Biochemist: How does the starting nanobody sit on its target, a BRCT domain-containing protein from Streptosporangiaceae?

Target: MRRFELQPGDQVVFTGEMDDDREVWEGRARQAGYLPHPNVTKKVRLVVAADPDSLSGKARKARAYGIPIVTPHAFVGMLG

Starting nanobody: DVQLVESGGGLVHPGGSLRLSCAASGRTSDLYYMGWFRQAPGKDREFVAAIRLSGGGTYYADSVQGRFTISRDNDKNSVYLQMNSLKPEDTAVYYCAASILYWPPNTLEGYYYWGRGTQVTVSS

Backbone model:
Amino acid sequence: MRRFELQPGDQVVFTGEMDDDREVWEGRARQAGYLPHPNVTKKVRLVVAADPDSLSGKARKARAYGIPIVTPHAFVGMLG
Amino acid sequence: DVQLVESGGGLVHPGGSLRLSCAASGRTSDLYYMGWFRQAPGKDREFVAAIRLSGGGTYYADSVQGRFTISRDNDKNSVYLQMNSLKPEDTAVYYCAASILYWPPNTLEGYYYWGRGTQVTVSS
């Protein structure tokens, strides 16, 4: 049984009220081997959003494409 | 860093009831769903029910809708599964599970934390 995992090179999108610290969040993702990406496409592996229930275009696309969403705090926990 | 402990399984006659409990401990603040999956011998693990820990939305597999009720204790990070009108087809090991992902709650791969399971046997 496999659980969701990020792999090196996977694309990650950041969205929502963390705009003030966006570059810090994207830096953390790069240090872990992931690729920050500006838009939600079907190739994106994970979306990080302060509010997973957001009506923003990015959060709605993630839900429509079946891409999981995590909070920033939970994302940090995934990095170790 | 999150531990889930189930209890309440057992042997019951068809038509009977059982109440399963799951206590979560450790770093529970990032959990988004808690829920139950079950696995009968020789079958894949299947979704039973889940509850969203913020807002309290509940979700059920079609096979248990109307017979099972998931609930939670707001103060103790515990969830409960009240199982009524039990059928032999409900016989399985029941696993408590927890997820940090906002994904459809029946998505098995989204659950990071699992209990050891509790046996439920429905037999005459």

Structural biologist: The structures and affinity changes all come from computation, not measurement. Numbering each chain sequentially, the nanobody's CDR3 residues 100 to 103 cover a largely hydrophobic patch including target F4, P68, V70 and M78. CDR1 meets the target helix bearing H73, R52 in CDR2 forms a salt bridge with target D53, and the framework touches target M1.

Biochemist: What does E109->R do in CDR3? The glutamate lies against target R2 and R3 and shares a backbone hydrogen bond with F4.

Structural biologist: Predicted affinity is essentially unchanged, so E109 stays. Arginine loses the packing but keeps the backbone bond, which may matter more than charge here.

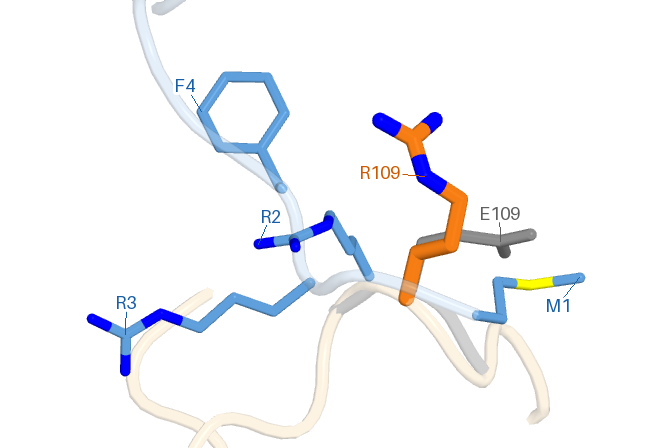
E109->R beside target R2, R3 and F4, with the old side chain gray, the new one orange and target residues blue. Here and below, any dashes link polar atoms that lie close in one sampled model; the discussion ignores those that don't recur across predictions.

Biochemist: And D30->S with W103->V? D30, in CDR1, hydrogen-bonds to target H73 and touches A74; W103 rests on target F4 and P68 and bonds to G66's backbone.

Structural biologist: This variant is expected to reduce affinity sharply and has no reliable pose. Valine probably cannot fill the tryptophan's space, though the substitutions aren't separated.

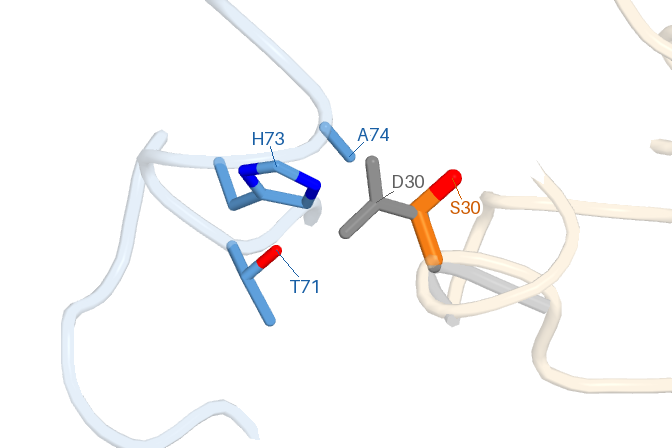
D30->S near target H73 and A74.

Biochemist: What about R27->V and I100->W? R27, in CDR1, grazes target H73, while I100 contacts target A74 and M78.

Structural biologist: Together they are expected to reduce affinity. The binding geometry is uncertain, so crowding by tryptophan is only a guess.

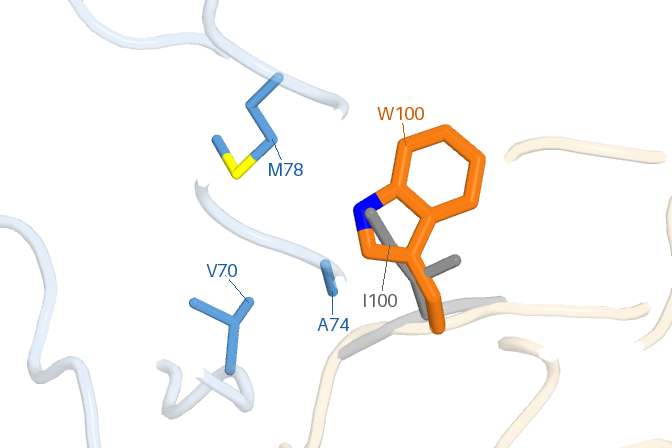
I100->W near target V70, A74 and M78.

Biochemist: Y102 lies against target P52, R63 and I69, pairing backbones with I69. What happens with Y102->Q?

Structural biologist: It is expected to enhance affinity greatly, and this variant becomes the working design. Glutamine keeps the I69 contacts and hydrogen-bonds to target D53, R63 and the P52 backbone. Nanobody Y32 also gains packing with target D53, and I100 with target V70. A flexible amide seems to suit this charged edge better than a ring.

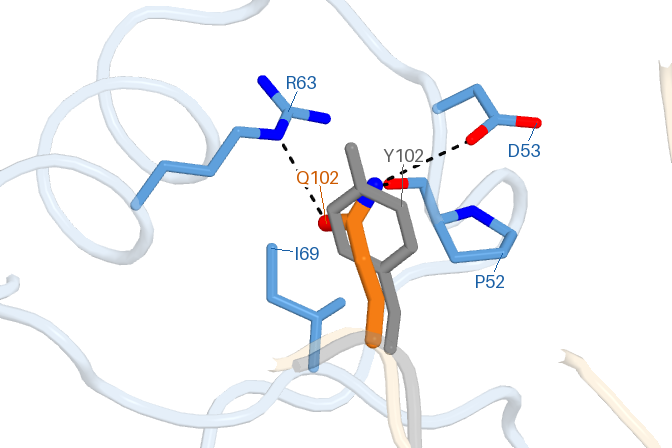
Y102->Q among target P52, D53, R63 and I69.

Biochemist: How about G57->T with Y112->L? G57, in CDR2, has no stable contact; Y112, in CDR3, leans on target R3 and bonds to F4's backbone.

Structural biologist: The pair is expected to enhance affinity, and both join the working design. L112 bonds through its backbone to target R3, T57 makes no lasting contact, and nanobody E109 loses its packing against R3. These contacts don't explain the gain.

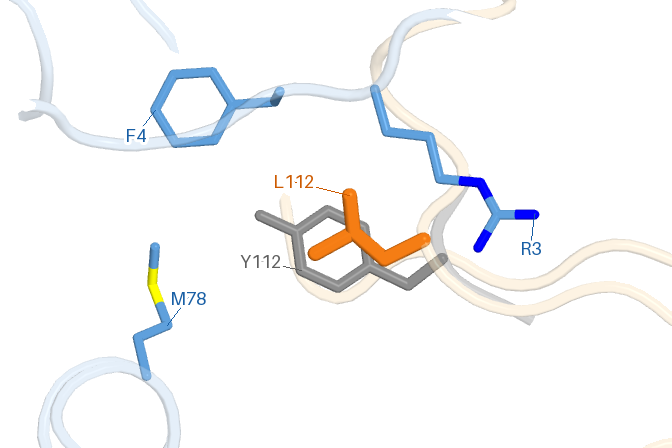
Y112->L near target R3, F4 and M78.

Biochemist: Take W103->Y with L112->N, changing the ring on target F4, P68 and G66 and the residue bonded to target R3.

Structural biologist: Reduced affinity is expected, so neither stays. Y103 retains only P68, while N112 keeps the backbone bond. The smaller ring's lost contacts may outweigh additions elsewhere, including a salt bridge from nanobody E109 to target R2.

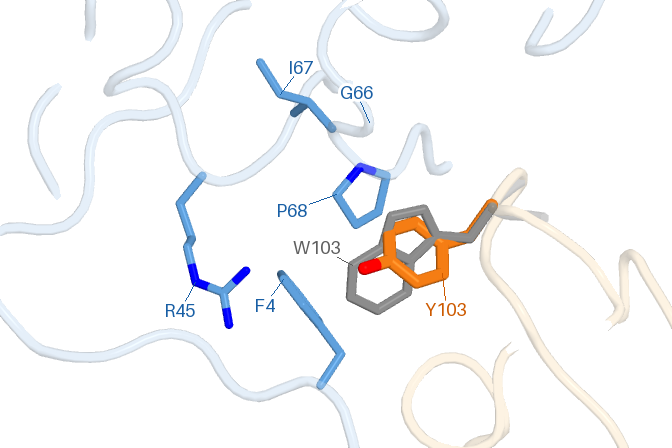
W103->Y near target F4, G66 and P68.

Biochemist: What if D30->S, at target H73 and A74, accompanies L101->F? The leucine touches target F4, P68 and V70.

Structural biologist: That is expected to enhance affinity, and the working design takes both. F101 additionally reaches target L46 and M78, while nanobody S29 joins S30 in bonding to target H73. Q102 trades its bonds to target P52 and D53 for packing against P52. Fuller hydrophobic coverage plausibly helps, but neither substitution can take sole credit.

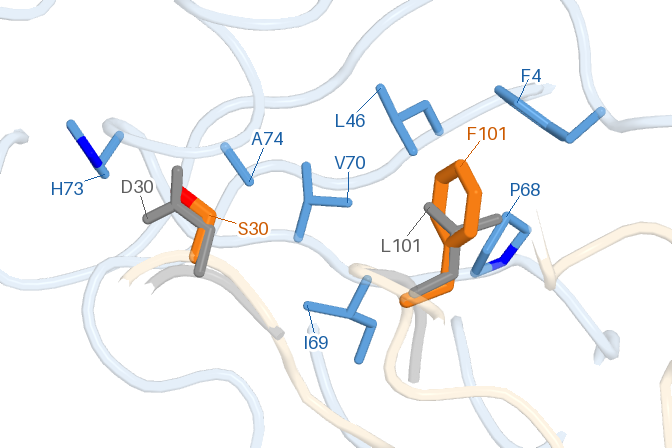
L101->F and D30->S with target F4, L46, P68, V70 and H73.

Biochemist: And F101->H with L112->S? F101 occupies that hydrophobic patch, and L112's backbone bonds to target R3.

Structural biologist: Expected affinity falls steeply, and no dependable pose emerges. Burying a polar histidine could be costly, although serine may contribute.

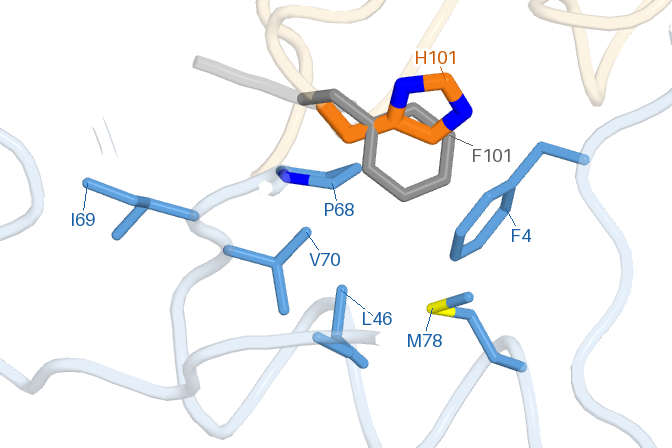
F101->H among target F4, L46, P68, V70 and M78.

Biochemist: What of R27->K with E109->K? R27 brushes target H73 and G77; E109 touches target R3 and pairs backbones with F4.

Structural biologist: The lysines are expected to reduce affinity greatly, leaving the pose unresolved. Repulsion from the target's arginines is conceivable, but E109->R is neutral in the starting design, so charge alone is a poor explanation.

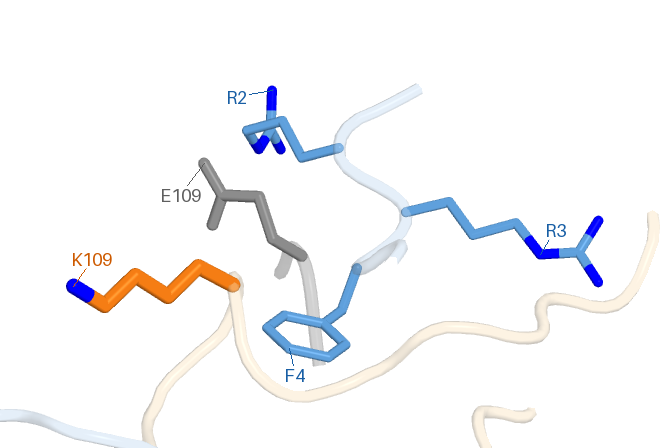
E109->K beside target R2, R3 and F4.

Biochemist: Suppose F101->L and Q102->Y restore the original residues. F101 spans the hydrophobic patch, and Q102 contacts target P52, R63 and I69.

Structural biologist: A large reduction in affinity is expected. Leucine misses target L46 and M78, and tyrosine touches target R63 without hydrogen-bonding. Nanobody Y32 loses target D53, and I100 loses target V70. This fits glutamine's earlier advantage, with leucine's share unclear.

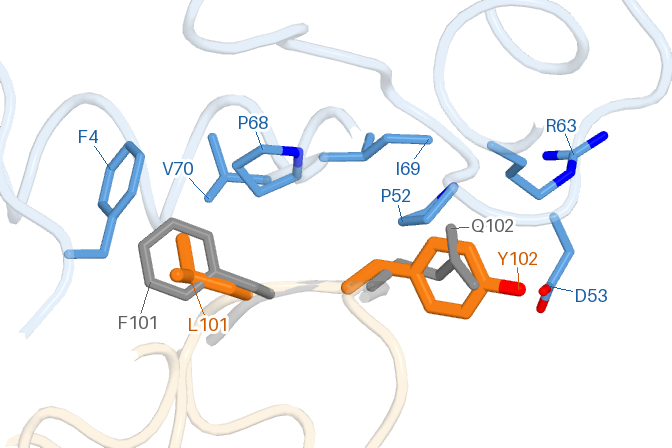
Q102->Y and F101->L with target F4, P52, R63 and V70.

Biochemist: How does Q102->H fare with W103->Y? Glutamine's side chain bonds to target R63, and tryptophan covers target F4 and P68.

Structural biologist: This pairing is expected to reduce affinity severely, with no trustworthy placement. Histidine may not reproduce glutamine's bonding geometry, and tyrosine may again cover too little surface.

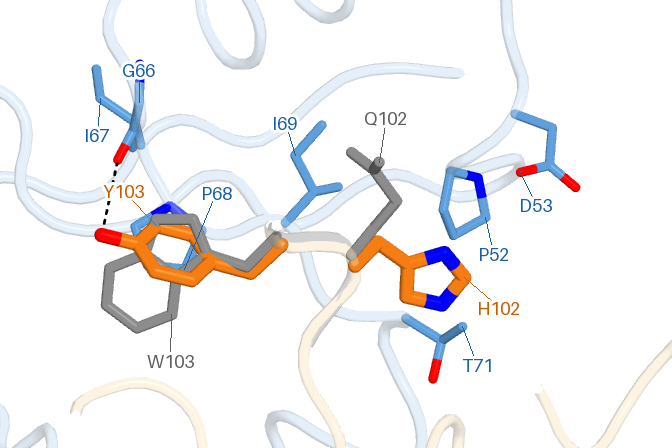
Q102->H and W103->Y near target P52, D53, G66 and P68.

Biochemist: Consider S29->T with F101->I. S29 hydrogen-bonds to target H73, and F101 reaches across to target L46 and M78.

Structural biologist: Predicted affinity is much lower, and the contacts can't be assigned confidently. Isoleucine is hydrophobic too, so shape may matter at 101, unless threonine is responsible.

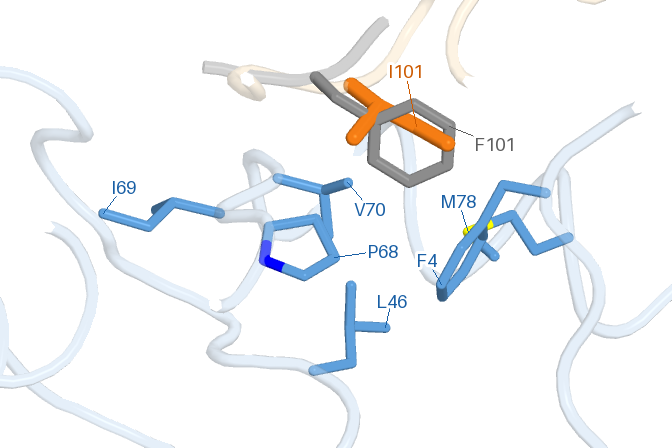
F101->I among target F4, L46, V70 and M78.

Biochemist: And S30->T alone? Serine bonds to target H73 and touches A74.

Structural biologist: Affinity is expected to hold about steady, and the working design keeps serine. Threonine rests against both residues without the hydrogen bond, suggesting packing can stand in for it.

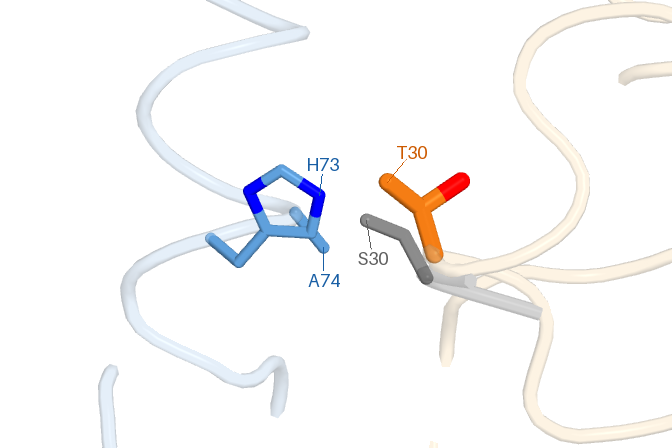
S30->T beside target H73 and A74.

Biochemist: What about F101->Y, in the hydrophobic patch, with L108->P, where CDR3 touches target M1?

Structural biologist: They are expected to reduce affinity markedly. Both keep the same partners, so the contacts offer no explanation. A buried hydroxyl or a loop strained by proline could be the cause.

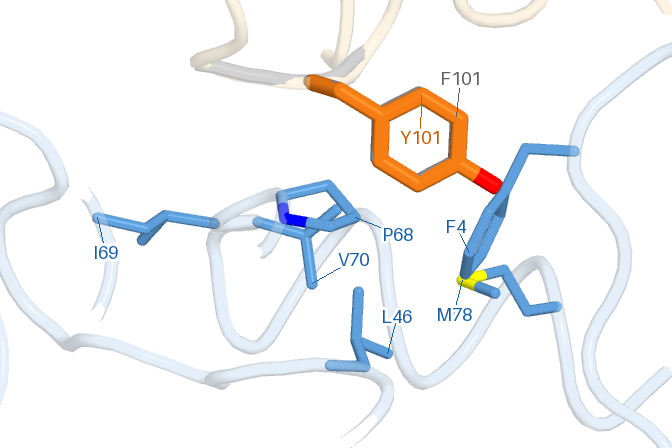
F101->Y among target F4, L46, P68, V70 and M78.

Biochemist: How about S29->L with Y111->M? S29 bonds to target H73, while Y111, in CDR3, skims target R3.

Structural biologist: The prediction is a large loss of affinity. L29 only grazes H73, and M111 has no stable contact. Nanobody Y32, R45 and F101 lose packing with target D53, M1 and L46, respectively, suggesting a wider shift of the interface.

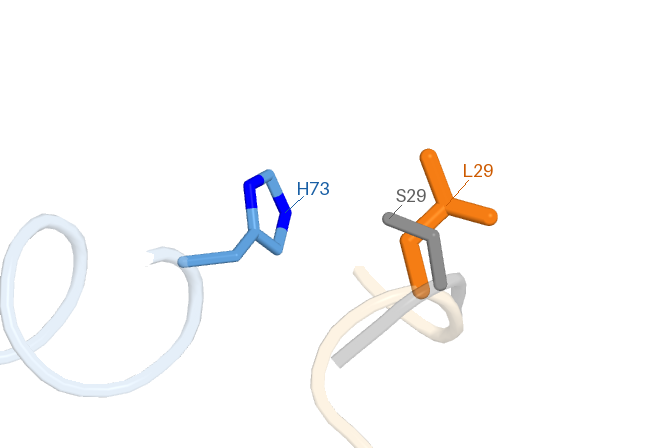
S29->L beside target H73.

Biochemist: And S29->W with W103->D? These replace the serine at target H73 and the ring on target F4 and P68.

Structural biologist: Greatly reduced affinity is expected, without a credible pose. Aspartate would put charge against a nonpolar surface, and tryptophan might crowd the target helix.

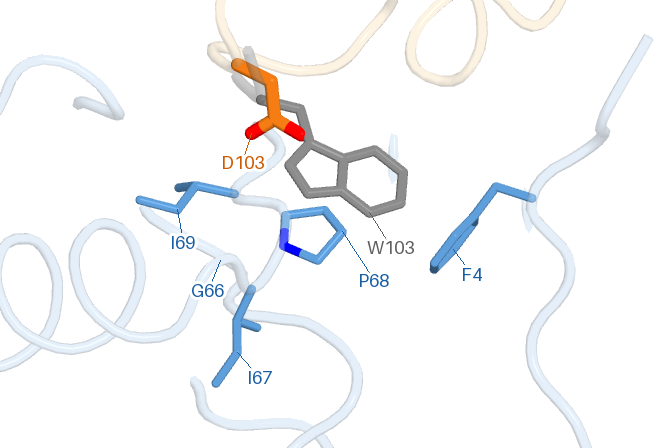
W103->D near target F4, G66 and P68.

Biochemist: Which design comes out best overall?

Structural biologist: The working design carrying D30->S, G57->T, L101->F, Y102->Q and Y112->L. Its interface is confidently modelled, and its predicted affinity far exceeds the starting design's.

Its sequence: DVQLVESGGGLVHPGGSLRLSCAASGRTSSLYYMGWFRQAPGKDREFVAAIRLSGGTTYYADSVQGRFTISRDNDKNSVYLQMNSLKPEDTAVYYCAASIFQWPPNTLEGYLYWGRGTQVTVSS

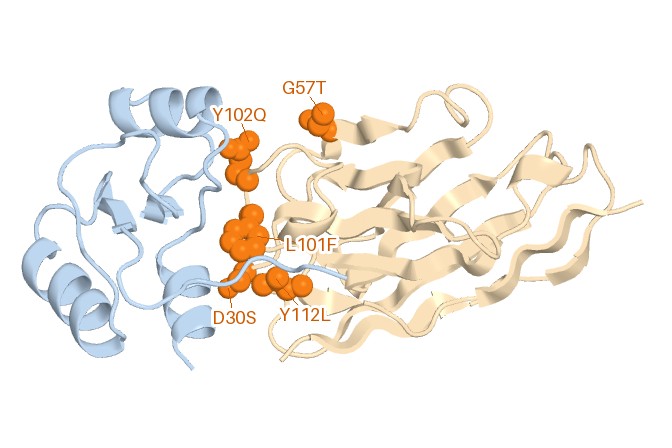
The whole final complex, with the target pale blue, the nanobody pale orange and side chains that differ from the start as orange spheres.

Biochemist: So what does this target want from a binder?

Structural biologist: The predictions favor a hydrophobic CDR3 center: isoleucine at 100 against target V70, A74 and M78, phenylalanine at 101 reaching target F4 and L46, and tryptophan at 103 over target F4 and P68. The clearest single preference is glutamine over tyrosine at 102, bonding to target R63. Around these, they favor small polar residues at 29 and 30 facing target H73, with backbone bonds from 102, 109 and 112 to target I69, F4 and R3, respectively.

They disfavor rings at 102, smaller residues at 103, polar or aliphatic replacements for F101, and extra bulk at 29 or 100, although most of those warnings rest on paired substitutions.